Engineer: The target is nitrate reductase from Gammaproteobacteria: MSYEQRIIKLIESDELRMSALRAARALGLPGWLIAAGFVRNLVWGRLFDNEVDLGDIDVVYFCTADTSKERDQILERRLCELEPGLPWSVKNQARMHLKHGDTPYKSTLDAMRYWPEKQTSIGVMLDRNDDIVVQHCFDLGFQFNGNVDHNPARTVDVFKKRVSGKGWLKLWPALQIKT

The starting minibinder is: SELPPSVFARYLKDHVDLVFKYSKATDEEIRAARRRYDELVAGATTNREKADAQMEWLKDFFKQQGNRYPYKMAQALLALKAEYVAAGLIPAIQ

Folding the sequences together gives this model.
């Protein structure tokens, strides 16, 4: 079974994640994914046999026509009406270069190439046929290698601050931090 | 179609009760969080306004709890929604 098929199987057997994907699909946003810990934490939870808290449900998308933060807040409110009590976060990647001092990104996936950990740069969407589609910036083997691999697109200091602040080693002590 | 406001308000209150049930918050933290909830919903009349208040409240509470969303709590909240859907009190997502 390929790494992609293993991820699909983990997600499709998770009723909470499937409910989140159906809600996000209903928004119809261009280039949308639910990304980051939504996939990463699910895989780590299986690898280390420790089911953990979900954290934010990070909906990312790419739309140059309206990059306002207000648009994202409206979309978060719509998701709350569809699935109340889930920790929705919506961020249009077409504006996120300003936060990080990057040149403008060209797509959702392009923006994700700059996230501090390789294992975080992965997302999923649900298409019209209810098929789970995996989008990733690095080899999917990174998801299963038991590491937290630094992405050189960000400084080691930013990476280390994220690792300590997220508390991943407390949840999964066998993770190996690689810089 | 929109839900009656009283049905939606009850559903959201049941959600808050489950959040407290599965939290590690102290009794003092729960009392403060409940006061905050009541403040945020006091001016909410439409289902959209109530949903907005709920989302703001949840963000504040989860931030206070270390940005953790317990998996068992999430499963209980999903079961609560399924209960309301099965009873015809709220619609299913298509």
């Amino acid at each position: 079974m390929s790494y992609e098929q293993r991820i699909i199987k983990l997600i499709e057997s998770d009723e909470l994640r499937m409910s989140a994907l159906r809600a996000a699909r209903a928004l119809g946003l261009p280039g949308w994914l639910i990304a980051a810990g939504f996939v990463r934490n699910l895989v780590w939870g299986r690898l280390f046999d420790n089911e953990v808290d979900l954290g934010d449900i990070d909906v990312v998308y790419f739309c140059t026509a309206d990059t306002s933060k207000e648009r994202d807040q409206i979309l978060e409110r719509r998701l709350c009406e569809l699935e109340p009590g889930l920790p929705w976060s919506v961020k249009n990647q077409a504006r996120m270069h300003l936060k990080h001092g990057d040149t403008p990104y060209k797509s959702t996936l392009d923006a994700m190439r700059y996230w501090p950990e390789k294992q975080t740069s992965i997302g999923v969407m649900l298409d019209r046929n209810d098929d789970i589609v995996v989008q990733h910036c690095f080899d999917l083997g990174f998801q299963f290698n038991g590491n937290v691999d630094h992405n050189p697109a960000r400084t080691v200091d930013v990476f280390k601050k994220r690792v300590s602040g997220k508390g991943w080693l407390k949840l999964w002590p066998a993770l190996q931090i690689k810089t | 179609s929109e839900l009656p406001p009283s049905v939606f308000a009850r559903y959201l209150k049941d959600h808050v009760d489950l959040v407290f049930k599965y939290s590690k918050a102290t009794d003092e933290e729960i009392r403060a969080a409940r006061r905050r909830y009541d403040e945020l919903v006091a001016g909410a009349t439409t289902n959209r306004e109530k949903a907005d208040a709920q989302m703001e409240w949840l963000k504040d509470f989860f931030k206070q709890q270390g940005n953790r969303y317990p998996y068992k709590m999430a499963q209980a909240l999903l079961a609560l929604k399924a209960e309301y859907v099965a009873a015809g009190l709220i619609p299913a997502i298509q």

Analyst: Every structure and change in binding here is predicted, not measured.

Engineer: Binder Gln54, in helix 3, only grazes target Cys80. What would you expect from Q54F?

Analyst: Expect stronger binding, probably. Phe54 rests against target Cys80, Pro84 and Gly85, a largely nonpolar patch that likely suits a ring better than an amide. This variant becomes the incumbent, the design to beat.

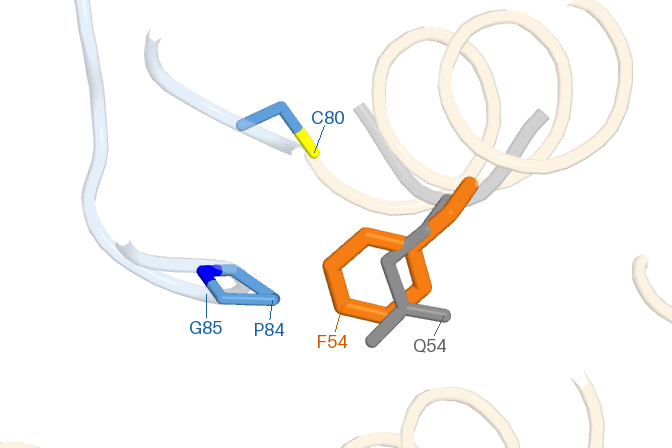
Q54F, with the old side chain gray, the new one orange, and target Cys80, Pro84 and Gly85 blue. Here and below, any dashes link polar atoms that lie close in one sampled model; the text goes by what most predictions agree on, which may be fewer bonds.

Engineer: Binder Arg48, in helix 3, brushes target Ile74, Arg77 and Glu81. How does R48P compare with the incumbent?

Analyst: Its predicted affinity falls far short, and no reliable pose emerges. Proline lacks a backbone amide hydrogen and may disrupt the helix.

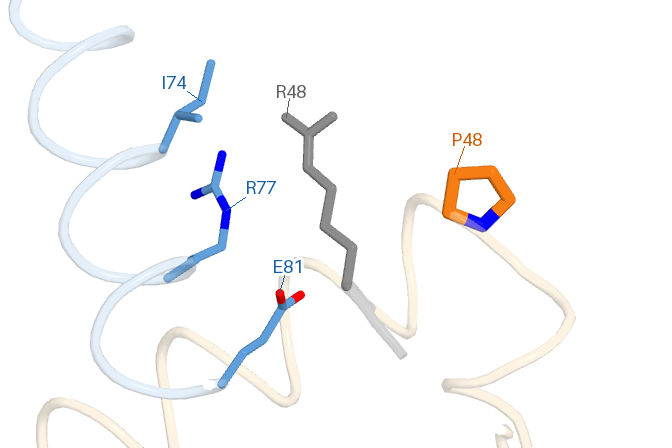
R48P laid onto the earlier design's pose, beside target Ile74, Arg77 and Glu81.

Engineer: The binder's loop residue Tyr69 lies against target Leu54, Gly85, Leu86 and Pro87, hydrogen bonding to the backbones of all but the proline. Is Y69L an upgrade?

Analyst: No, it's a predicted sideways move. Leucine keeps only the backbone bond to target Leu54, suggesting the ring's contacts add little.

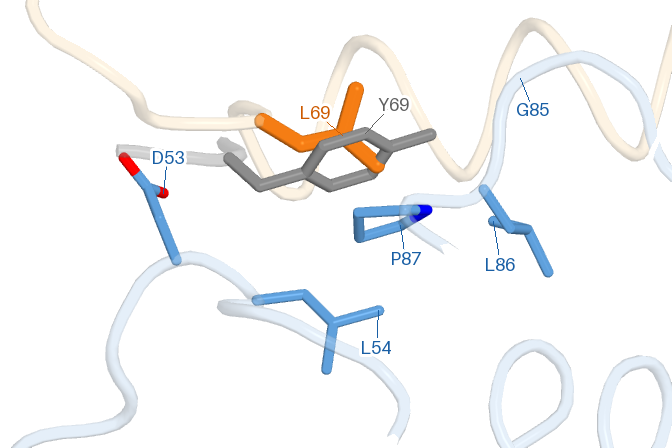
Y69L beside target Leu54, Gly85, Leu86 and Pro87.

Engineer: What if Y69R puts a charge in place of that same tyrosine?

Analyst: Expect roughly unchanged binding. Arginine touches only target Pro87, so even the backbone bond appears dispensable. Tyrosine stays.

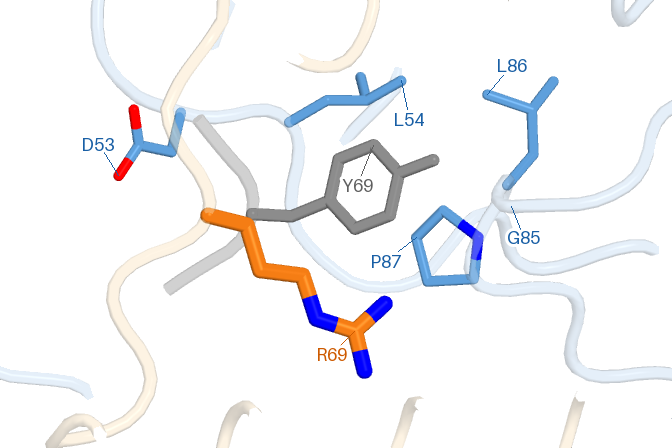
Y69R beside target Leu54, Gly85, Leu86 and Pro87.

Engineer: Binder Tyr11, in helix 1, leans on target Pro84. How does Y11V compare?

Analyst: It falls short of the incumbent in predicted affinity. Valine hardly reaches Pro84 and, among other shifts, binder Leu12 loses touch with it too. Covering that proline probably takes a larger side chain.

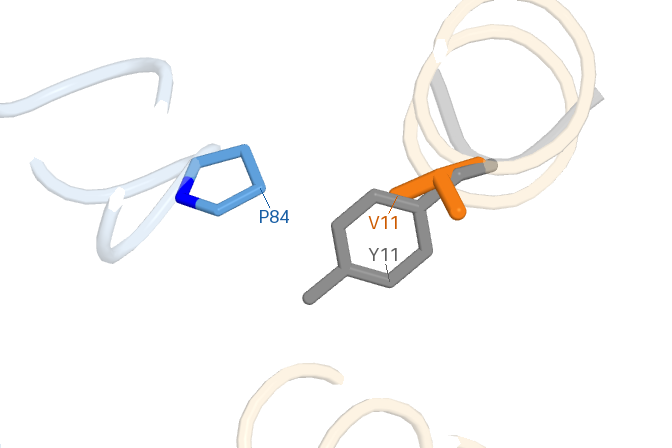
Y11V beside target Pro84.

Engineer: The binder's loop residue Pro70 skims target Asp53. Is P70H an upgrade?

Analyst: No, it's a predicted downgrade. Histidine grazes target Val52, and binder Tyr69 loses hydrogen bonds to target Leu54 and Leu86. Y69R sheds those harmlessly, so the cost may instead lie in losing proline's rigidity.

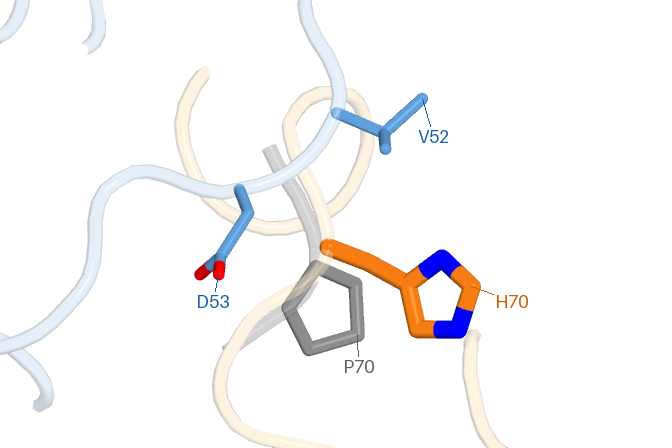
P70H near target Val52 and Asp53.

Engineer: Back at binder Tyr69, against target Leu54 and Gly85 through Pro87, what would you expect from Y69W?

Analyst: Expect about the same binding. Tryptophan preserves the packing and the backbone bond to Leu54, but not the other hydrogen bonds. This position seems tolerant, and the incumbent stands.

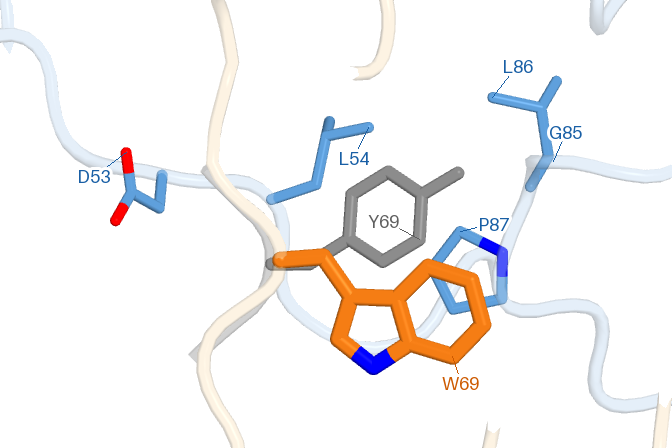
Y69W beside target Leu54, Gly85, Leu86 and Pro87.

Engineer: Binder Arg48 still has only glancing contact with target Ile74, Arg77 and Glu81. How does R48A compare?

Analyst: It far outperforms the incumbent in predicted affinity and replaces it. Alanine settles against Arg77, with a backbone hydrogen bond to Glu81. It plausibly removes bulk and positive charge near the target's arginine while, unlike proline, supporting the helix.

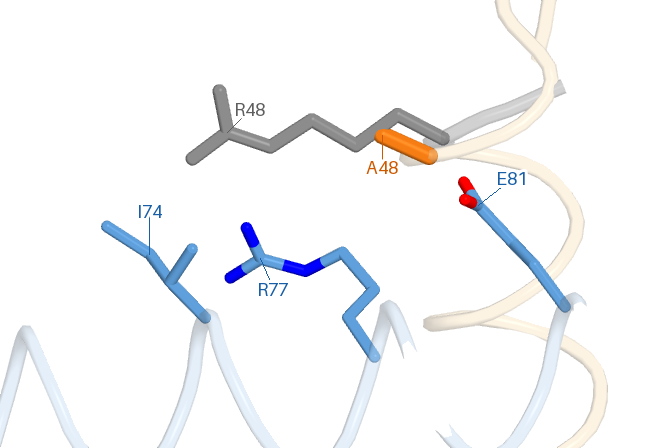
R48A beside target Ile74, Arg77 and Glu81.

Engineer: Binder Met55, in helix 3, lies across target Glu76, Arg77 and Cys80. Is M55H an upgrade?

Analyst: No, it's a modelled downgrade. Histidine keeps Cys80 and hydrogen bonds to Glu76, which also gains a salt bridge from binder Lys59. These polar gains apparently cannot replace methionine's flexible, nonpolar packing.

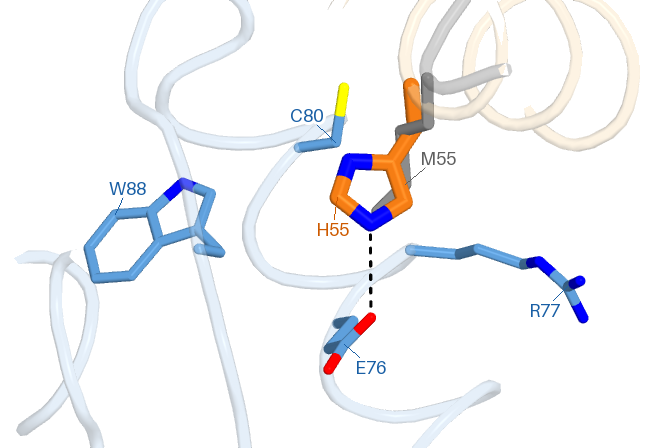
M55H among target Glu76, Arg77, Cys80 and Trp88.

Engineer: Binder Leu77, in helix 4, touches target Gly85. What would you expect from L77F?

Analyst: Expect tighter binding, probably. Phenylalanine also meets Gly85, whose lack of a side chain may let a flat ring cover the backbone. Binder Tyr71 gains a backbone hydrogen bond to target Asp53, while binder Ala48 loses its bond to target Glu81. The mutation is carried forward.

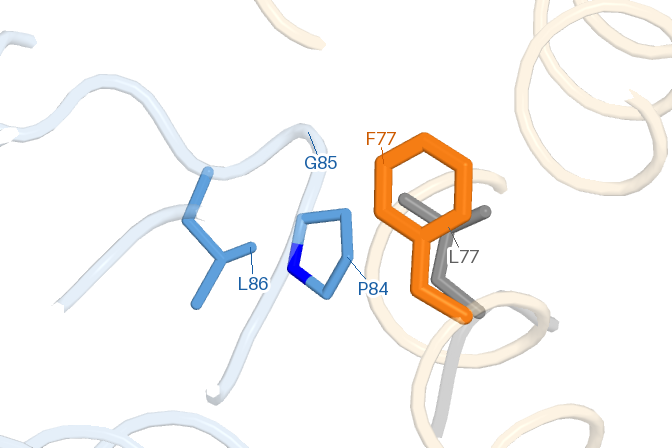
L77F beside target Pro84, Gly85 and Leu86.

Engineer: Binder His15, in helix 1, sits against target Pro84. How does H15F compare with the new incumbent?

Analyst: It is predicted to fall short. Phenylalanine still meets Pro84, while binder Tyr71 loses its bond to target Asp53. The local contacts don't explain the decline.

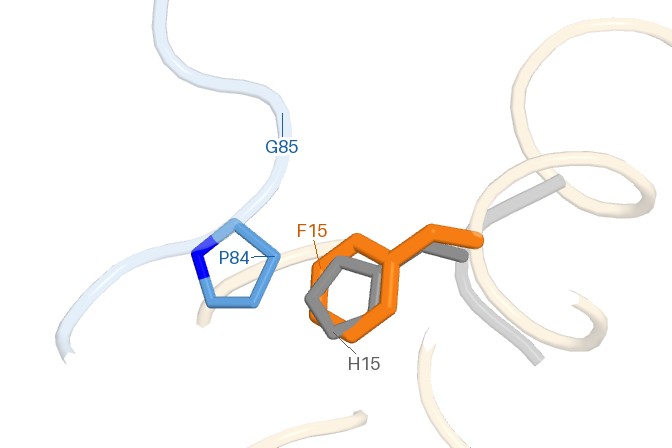
H15F near target Pro84 and Gly85.

Engineer: Ile93, in the binder's tail, nestles against target Arg22, Ala23, Leu82 and Glu83. Is I93N an upgrade?

Analyst: No, it's computed as a sideways move, so isoleucine stays. Asparagine makes no lasting contact, and binder Gln94 loses a backbone bond to target Arg25, while binder Ala48 regains its bond to target Glu81. The tail may contribute little.

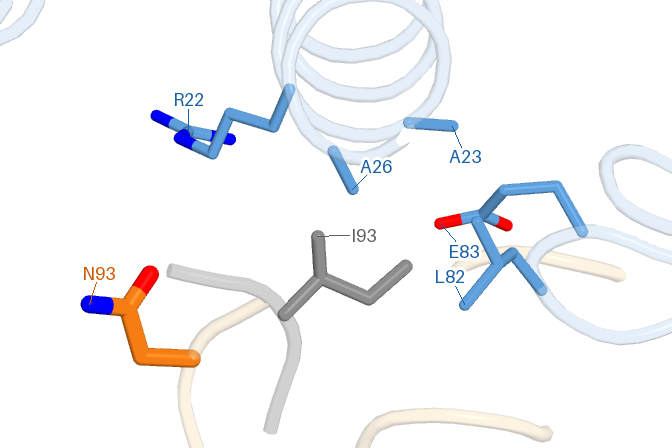
I93N near target Arg22, Ala23, Leu82 and Glu83.

Engineer: Binder Phe54 covers target Cys80, Pro84 and Gly85. What would you expect from F54S?

Analyst: Expect much weaker binding. Serine holds no stable contact, and binder Ala51, Asp52 and Leu58 lose packing too. New contacts elsewhere, including a salt bridge from binder Lys24 to target Asp53, don't compensate. A small polar residue likely leaves a central gap.

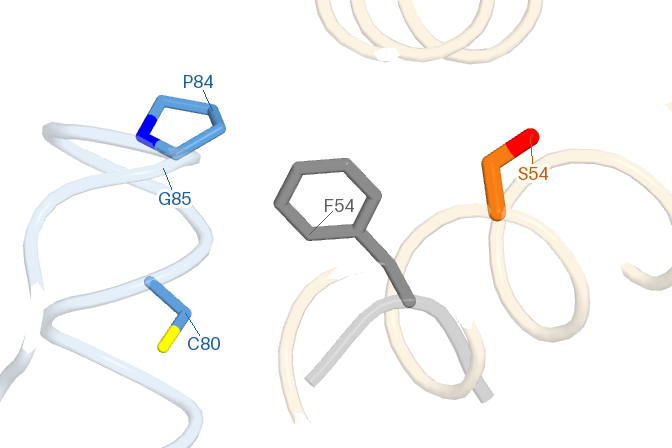
F54S beside target Cys80, Pro84 and Gly85.

Engineer: Binder Phe8, in helix 1, rests on target Glu81. How does F8I compare?

Analyst: Its predicted binding trails the incumbent's. Isoleucine has no persistent target contact, probably because it lacks the ring's reach.

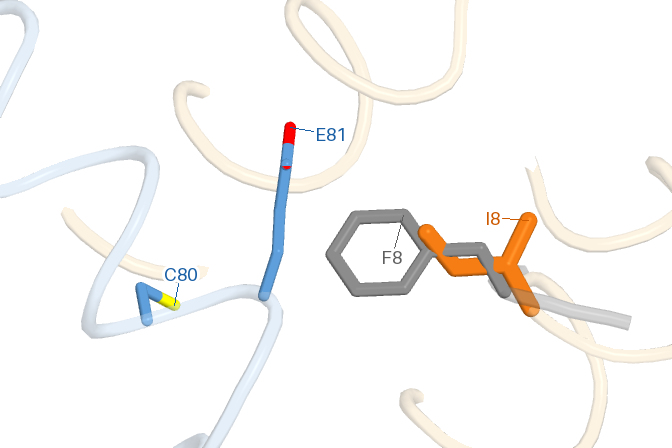
F8I near target Cys80 and Glu81.

Engineer: Binder Tyr71, in helix 4, hydrogen bonds to target Asp14, touches Leu16 and has a backbone bond to Asp53. Is Y71H an upgrade?

Analyst: No, predicted binding is about level, so tyrosine stays. Histidine retains only the backbone bond, suggesting the other contacts matter little.

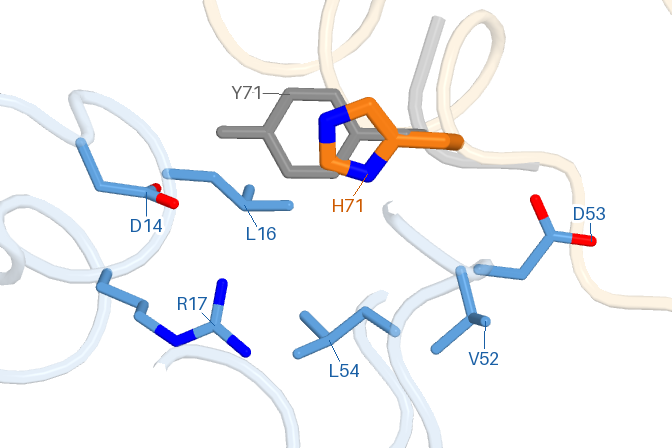
Y71H near target Asp14, Leu16 and Asp53.

Engineer: Binder Met55 still spans target Glu76, Arg77 and Cys80. What would you expect from M55H with L77F now in place?

Analyst: Expect weaker binding, likely. Histidine touches only Cys80. Binder Asp52 loses its salt bridge to target Arg77, and binder Phe54 slips off Cys80. Methionine seems the better fit in both backgrounds.

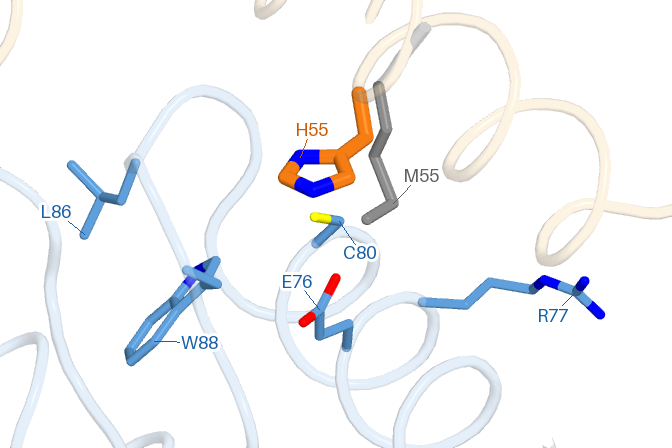
M55H among target Glu76, Arg77, Cys80, Leu86 and Trp88.

Engineer: Which design comes out best?

Analyst: The one carrying Q54F, R48A and L77F. Its interface is confidently modelled, and it is predicted to bind far better than the start: SELPPSVFARYLKDHVDLVFKYSKATDEEIRAARRRYDELVAGATTNAEKADAFMEWLKDFFKQQGNRYPYKMAQAFLALKAEYVAAGLIPAIQ

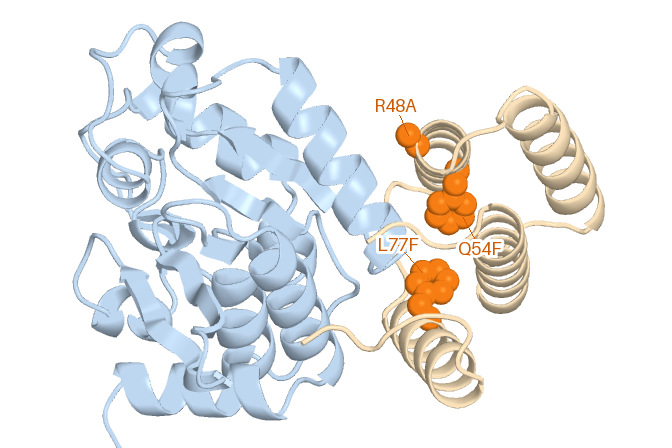
The final complex, with the target pale blue, the binder pale orange, and the Q54F, R48A and L77F side chains as orange spheres.

Engineer: What does this target want from a binder?

Analyst: The predictions favor close, largely nonpolar cover over target Cys80, Pro84 and Gly85. On the binder, that means aromatic Phe54 and Phe77 with flexible Met55, while Tyr11 and His15 meet the target's proline and Phe8 reaches target Glu81. They also favor small, helix-friendly alanine at binder position 48 and proline at 70. Binder positions 69, 71 and 93 tolerate the replacements tried, so a visible contact isn't necessarily an important one.

The predictions argue against polar residues at binder position 54, proline or arginine at 48, histidine at 55 or 70, and shorter branched side chains at 8 or 11. Nor is phenylalanine a universal improvement: at position 15, histidine is preferred.